# Tuning a minibinder against a DUF4258 domain-containing protein

The target, a DUF4258 domain-containing protein from a Chloroflexota bacterium: MEEYDYTPGGRRLTKHAARRLVDRYVDVDDVIDNFSQRFAQDDGAQVFVKRRKANGYDVVIADSAGIVTVLVNVSKREIHNLARNYGWR

The starting minibinder, 91 residues long: NNFFASVFSREPFDKMFESAVKGKSPGIKKALRMAHRRQWFTRLKLKVESKEKLEELKNDPEKREEIEKKYKEAIEKLKEDYKKAIEEILQ

Here is the predicted structure of the unmutated complex.
Amino acid sequence: MEEYDYTPGGRRLTKHAARRLVDRYVDVDDVIDNFSQRFAQDDGAQVFVKRRKANGYDVVIADSAGIVTVLVNVSKREIHNLARNYGWR
Amino acid sequence: NNFFASVFSREPFDKMFESAVKGKSPGIKKALRMAHRRQWFTRLKLKVESKEKLEELKNDPEKREEIEKKYKEAIEKLKEDYKKAIEEILQ
Repeated sequence: MEEYDYTPGGRRLTKHAARRLVDRYVDVDDVIDNFSQRFAQDDGAQVFVKRRKANGYDVVIADSAGIVTVLVNVSKREIHNLARNYGWR
Repeated sequence: NNFFASVFSREPFDKMFESAVKGKSPGIKKALRMAHRRQWFTRLKLKVESKEKLEELKNDPEKREEIEKKYKEAIEKLKEDYKKAIEEILQ
């Protein structure tokens, strides 16, 4: 898969993840290093979740190729929906 | 060779950071890391925007060249701004 860029911590970013970060910034390295919850996704990707504030969570999804996507400041309900839809375990 | 690979390389910024951060106090290192993250994001934003703009102009070589020059100049300004930010932190 095409390498697009890297985080300051040296993690590979996909084109999709880079676009997401430009739209709404999150410190990807911080989420991966200091997550509050971590899951495995049905497709084998890892999911890192860090609480930003009372009603907001930052999510980084990564696989062996790098950072697949980010979700910035999502709600607890959105976390539950994603967990159900993508099989977070 | 490639406009994106040459113009948006992180190497010049990483070299400036590594040189500046060596041997500094924890407070100075923190300030330098914050400045480094700010330039990293600005560089990424310019890269993403330029790729989208140049795709919109794929059939207009004259406009593409003009846009490439604009982003090249923006990256050179970012390098200068980052160098000044480092100098200010280290003064």

The site on the target combines strand residues (Y4 to T7, L13), a helical patch (A18, R19, L21, V22) and loop residues (P8, Y25, D27). The binder lays its third helix across it, with charged side chains flanking the nonpolar W40, F41, L44 and V48, while its R10 reaches in from the second helix.

All structures and changes in binding here come from computation, not experiment. Mutations are always in the binder, and each mutant is compared with the baseline, the best design so far.

## 1. L44F + E52D

Binder L44 sits mid-interface against target D5, A18, L21 and V22, and E52 forms a salt bridge with target R19. The mutant is predicted to bind far worse, with no reliable placement on the target. Phenylalanine may crowd the central patch, or the shorter aspartate may fall short of R19.

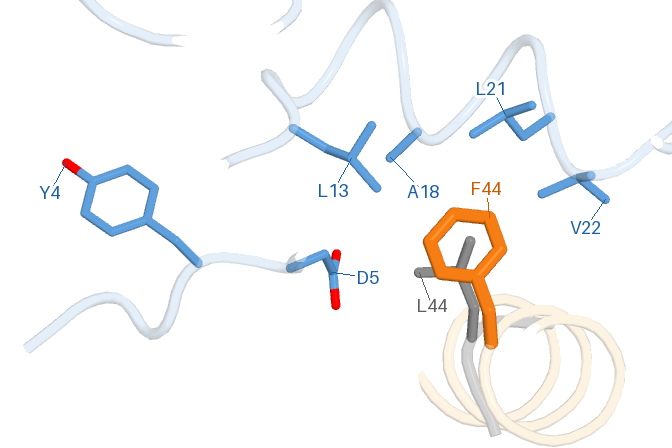
L44F near target A18, L21 and V22, with the old side chain gray, the new one orange and target residues blue. The close-ups each come from a single predicted structure, whose polar contacts are dashed; the text goes by what most predictions agree on, which may be fewer bonds.

## 2. R37S + W40R

R37 pairs with target D27. W40 hydrogen-bonds to the target's Y6 backbone and rests against Y6, T7, P8 and L13. This pair ranks far worse, and the binder adopts another pose. S37 now hydrogen-bonds to target D5 and touches Y6, while R40 forms a salt bridge with D5. These polar contacts apparently cannot replace the arrangement around the broad indole ring.

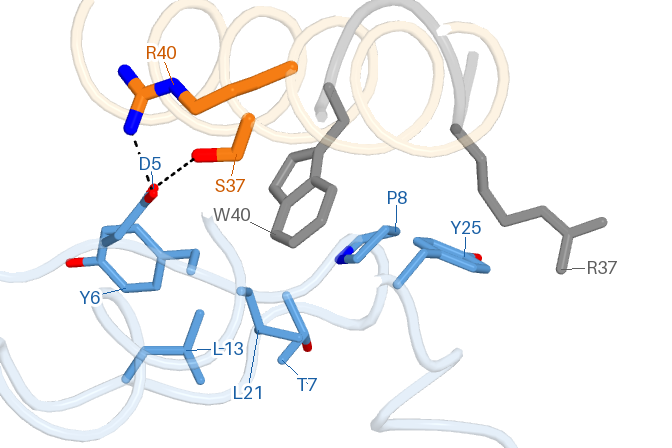
W40R and R37S with target D5, Y6, P8 and Y25.

## 3. L44A + V48Q

L44 and V48 share the target's A18 and V22, and V48 also meets Y4 and R19. The modelled interaction gets much weaker, leaving the pose uncertain. Shrinking one side chain and making its neighbor polar probably strips nonpolar cover from the target helix.

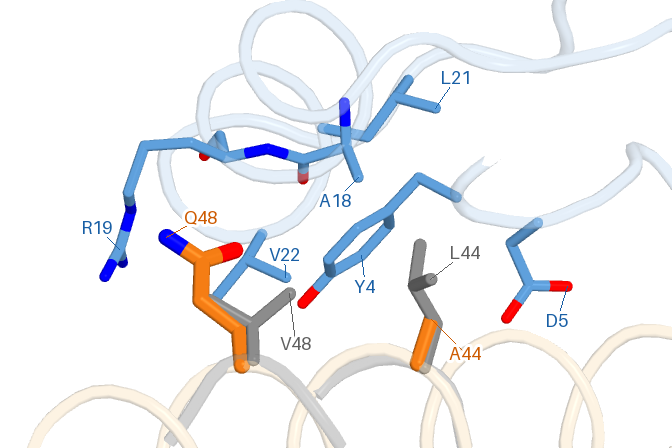
V48Q and L44A overlaid on the baseline pose, near target Y4, A18 and V22.

## 4. W40F + K47Y

W40 and K47 hydrogen-bond to the target backbone at Y6 and Y4, respectively. K47 also touches Y4 and pairs with D5. The change is computed to be highly unfavorable, and no dependable complex emerges. Phenylalanine lacks the indole NH and tyrosine lacks the charge, so both holds on the strand may suffer.

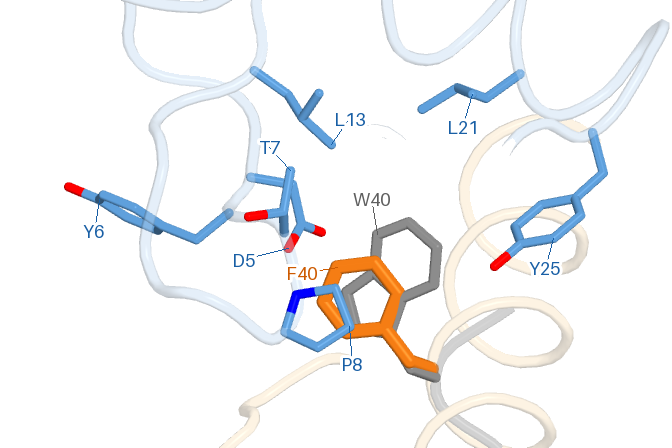
W40F overlaid on the baseline pose, beside target Y6, T7, P8 and L13.

## 5. F41L + K45L

F41 lies against target V22 and Y25, and K45 also leans on V22. The double leucine mutant is expected to be a much weaker binder, and its position is unresolved. Leucine may fit beside Y25 less well than a flat ring does, though the change at 45 could equally be responsible.

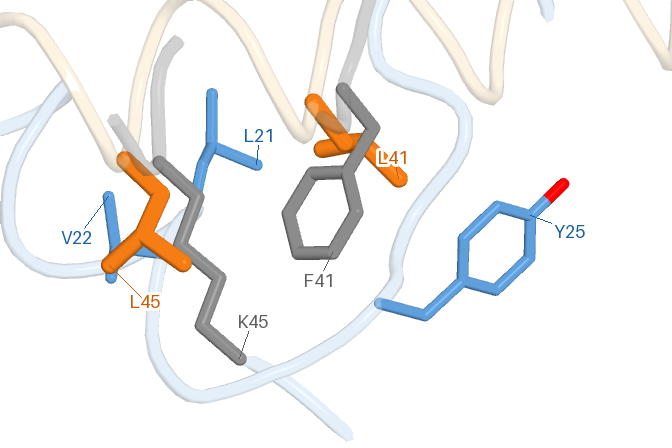
F41L and K45L beside target L21, V22 and Y25.

## 6. R37W + L44F

R37 supplies the salt bridge to target D27, and L44 covers the target's A18, L21 and V22. With both made aromatic, the design ranks far worse and has no trustworthy pose. L44F is shared with mutant 1, which suggests crowding at 44, although it is never tested alone.

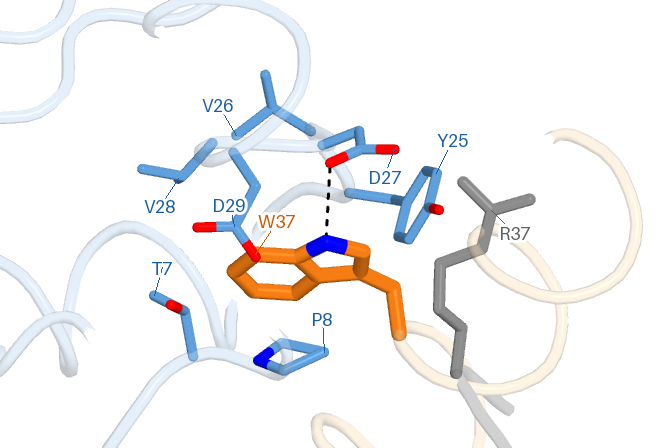
R37W near target P8, Y25 and D27.

## 7. K45Y + E52I

K45 contacts target V22, and E52 pairs with target R19. Predicted binding is far worse, with no clear docking position. Isoleucine cannot form the salt bridge, and tyrosine may sit awkwardly where a flexible lysine lay.

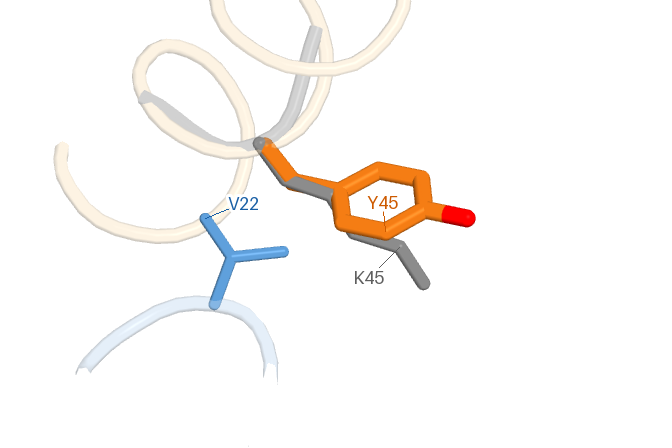
K45Y overlaid on the baseline pose, next to target V22.

## 8. R37E + L44A

Here the arginine paired with target D27 becomes acidic, and the leucine over target A18 and V22 shrinks to alanine. The modelled interaction weakens sharply, and the binder cannot be placed with confidence. Glutamate could repel D27, while alanine probably leaves a gap.

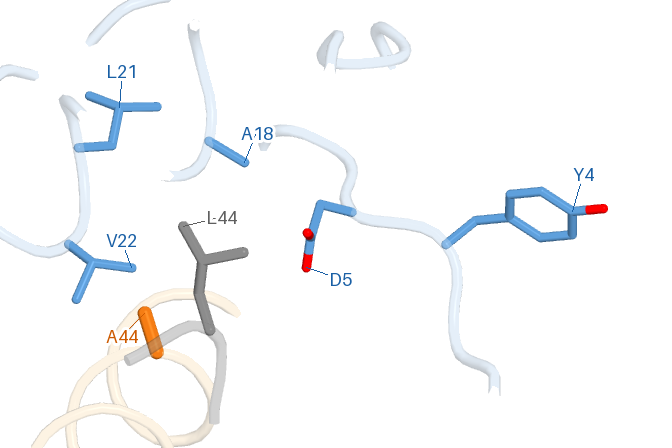
L44A facing target D5, A18, L21 and V22.

## 9. F41E + V48I

F41 contacts target V22 and Y25, while V48 nestles among target Y4, A18, R19 and V22. This mutant also ranks far worse, without a credible pose. A carboxylate is a poor match for the nonpolar surface at 41, and even isoleucine's extra carbon might be too much at 48.

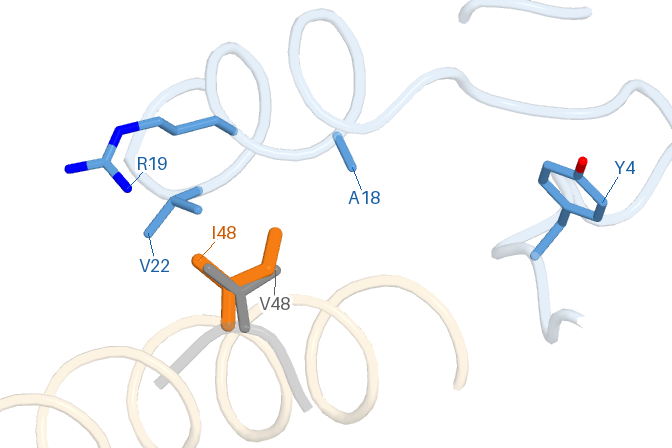
V48I among target Y4, A18, R19 and V22.

## 10. F41H + K51R

F41 rests on target V22 and Y25, and K51 lies against target Y4. The mutant is predicted to bind better and becomes the baseline.

H41 stays against Y25 and adds a hydrogen bond to the target's L21 backbone. R51 forms a salt bridge with target D5 and touches K15, despite their like charges. Binder W40 gains target Y25 but loses L13, and binder R10 gives up its bonds to the Y6 and T7 backbone. Histidine plausibly suits this spot by combining a flat ring with hydrogen bonding, but R51 may share the credit.

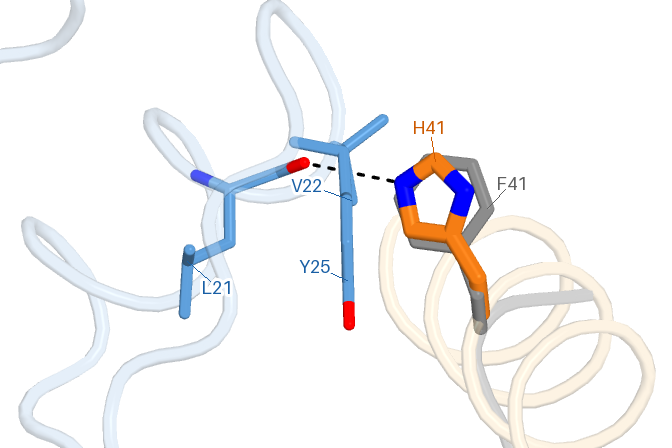
F41H with target L21, V22 and Y25.

## 11. F4W + E52A

Binder F4, in the first helix, only grazes target E3, while E52 pairs with target R19. The combination is computed to be unfavorable. W4 settles against E3, but A52 makes no lasting contact. Extra packing at the rim seems not to repay the lost salt bridge.

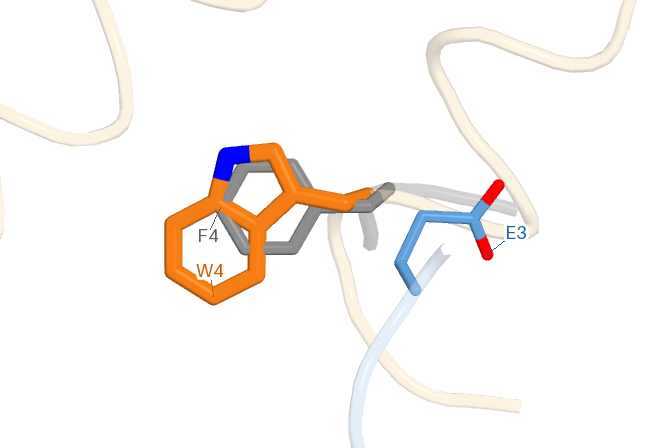
Binder F4W beside target E3.

## 12. R37M + R51Y

In this baseline, R37 lies against target Y25, and R51 pairs with target D5 while touching K15. The mutant ranks about the same, so neither mutation is kept.

M37 contacts target P8 and Y25, and Y51 touches and hydrogen-bonds to K15. Elsewhere, binder R10, W40 and R43 regain contacts with the target's T7 backbone, L13 and D5, respectively. Gains and losses may cancel, but neither arginine appears essential.

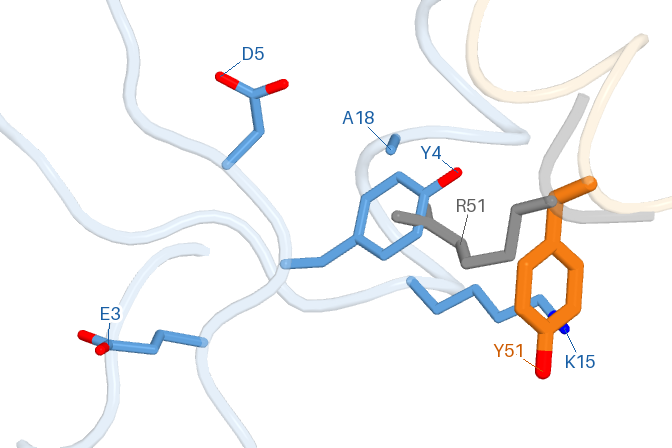
R51Y near target Y4, D5 and K15.

## 13. R37L + R38K

R37 touches target Y25, whereas R38 has no persistent partner on the target. The result is expected to be a stronger binder, and both mutations join F41H + K51R in the baseline.

L37 lies against target Y25 and D27, and the backbone of K38 hydrogen-bonds to Y25. Binder R33 now pairs with D27, and binder R10 bonds to the target's T7 backbone and touches P8. The binder-to-target contacts W40–Y25, L44–V22 and R51–D5 disappear. Leucine may fit the loop snugly while R33 takes over charge pairing, although the two mutations' effects cannot be separated.

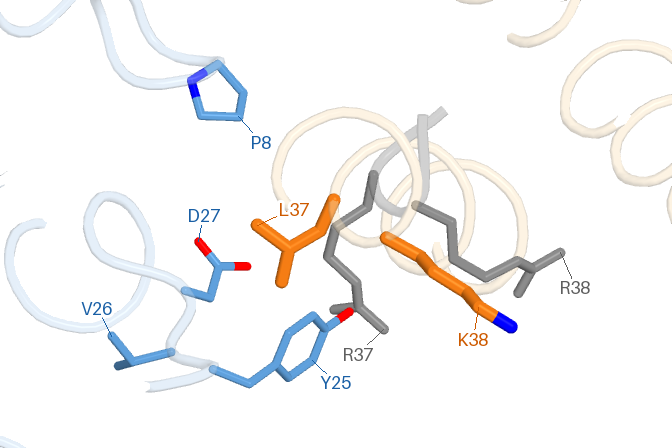
R37L and R38K beside target Y25, V26 and D27.

## 14. V48A + E52F

V48 now contacts target Y4 and V22, and E52 still pairs with target R19. The modelled interaction gets far weaker, and no convincing pose remains. Reduced packing and a missing salt bridge probably loosen this end of the helix.

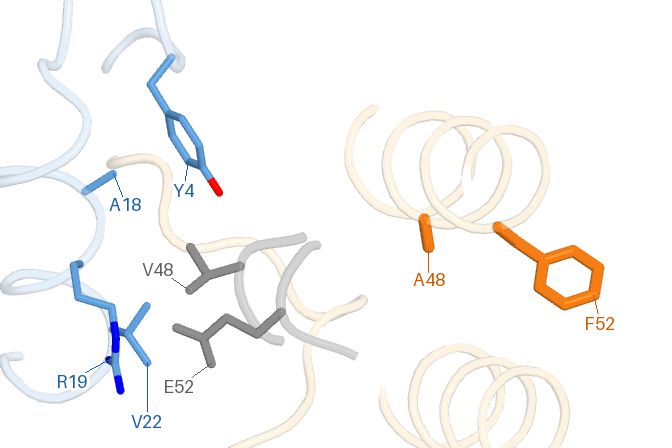
V48A and E52F overlaid on the baseline pose, near target Y4, R19 and V22.

## 15. R33Y + R43K

R33 and R43 form salt bridges with target D27 and D5, respectively. Predicted binding is essentially unchanged, and the baseline stands.

Y33 touches and hydrogen-bonds to D27, while K43 has no stable partner. Binder R51 picks up D5, which may compensate. Binder W40 loses target L13, and binder V48 and R51 lose target Y4.

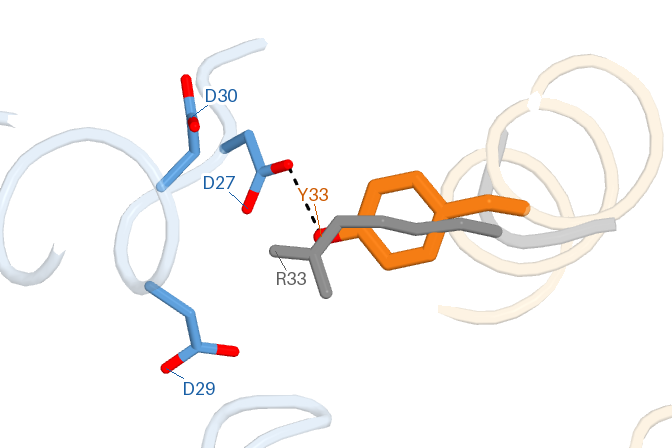
R33Y near target D27, D29 and D30.

## 16. R10M + K47Q

Binder R10 hydrogen-bonds to the target backbone at T7 and P8 and touches P8. K47 bonds to the target's Y4 backbone and pairs with D5. The mutant ranks worse. M10 keeps only the packing against P8, and Q47 merely brushes Y4 and D5. The lost hydrogen bonds and salt bridge are the likely cost.

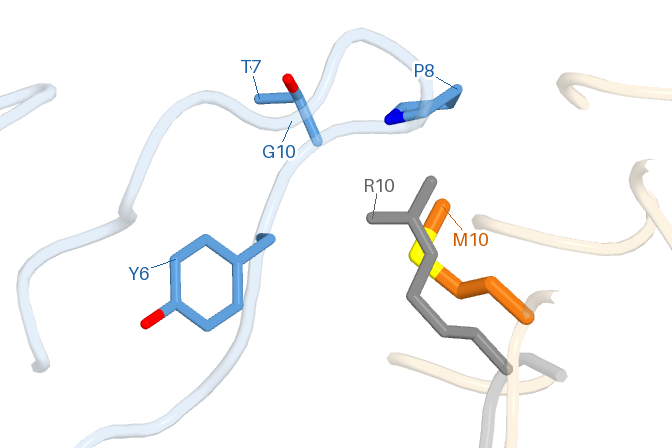
R10M beside target Y6, T7 and P8.

## 17. R33K + W40F

R33 pairs with target D27, while W40 bonds to the target's Y6 backbone and covers T7, P8 and L13. This mutant is predicted to bind worse, and its pose shifts.

K33 makes no sustained contact, and F40 retains only T7 and P8. Binder K47 gains packing against target D5, but the binder-to-target contacts H41–V22 backbone, R43–D5 and V48–Y4 are lost. As in mutants 2 and 4, removing tryptophan may unsettle the helix, though the lost D27 contact could contribute.

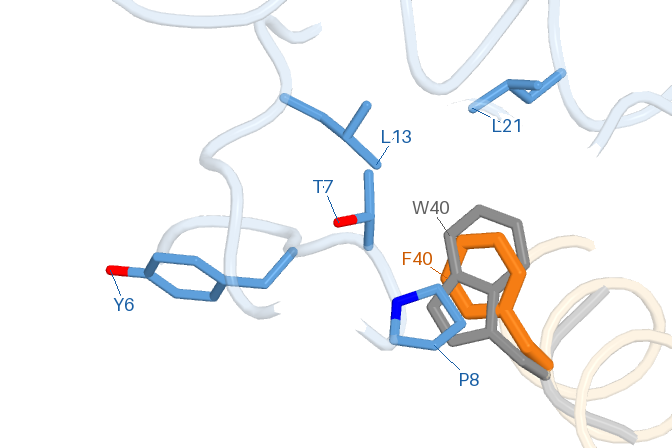
W40F with target Y6, T7, P8 and L13.

## What the target wants

The best design is mutant 13, carrying R37L + R38K + F41H + K51R. It ranks far better than the start, and its interface is predicted with confidence.

Its sequence: NNFFASVFSREPFDKMFESAVKGKSPGIKKALRMAHLKQWHTRLKLKVESREKLEELKNDPEKREEIEKKYKEAIEKLKEDYKKAIEEILQ

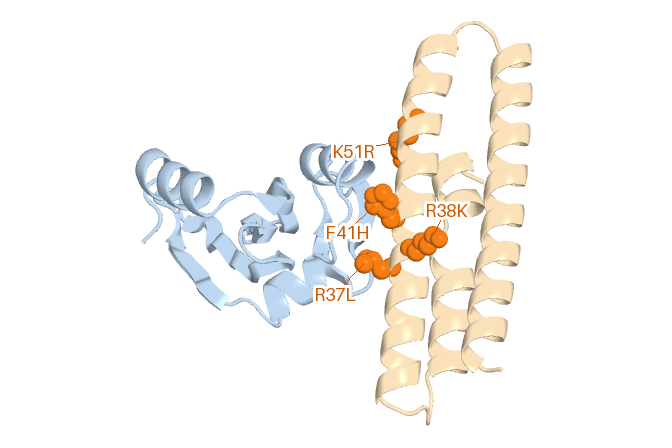
The final complex, with the target pale blue, the binder pale orange and side chains that differ from the start as orange spheres.

Because every mutation comes with a partner, the lessons for single positions are inferences. The predictions favor a core of binder W40, L44 and V48. Tryptophan both covers target T7, P8 and L13 and bonds to the Y6 backbone. Leucine and valine appear well sized for the surface around target A18, V22 and Y4, with binder K45 also leaning on V22.

Beside target Y25, the predictions favor a medium nonpolar side chain at binder 37 and histidine at 41, whose ring can also bond to the target's L21 and V22 backbone. K38 contributes through its backbone, so the case for lysine itself is unclear.

Around this core, the favored polar contacts are binder R10 to the target's T7 and P8 backbone, K47 to the Y4 backbone and D5, and E52 to R19. Binder positions 33, 43 and 51 look more forgiving, perhaps because another residue or bond type can serve target D27 or D5.

The predictions argue against replacing W40, resizing L44 or V48, placing an acid at 37 or 41, or giving up the polar contacts of R10, K47 and E52.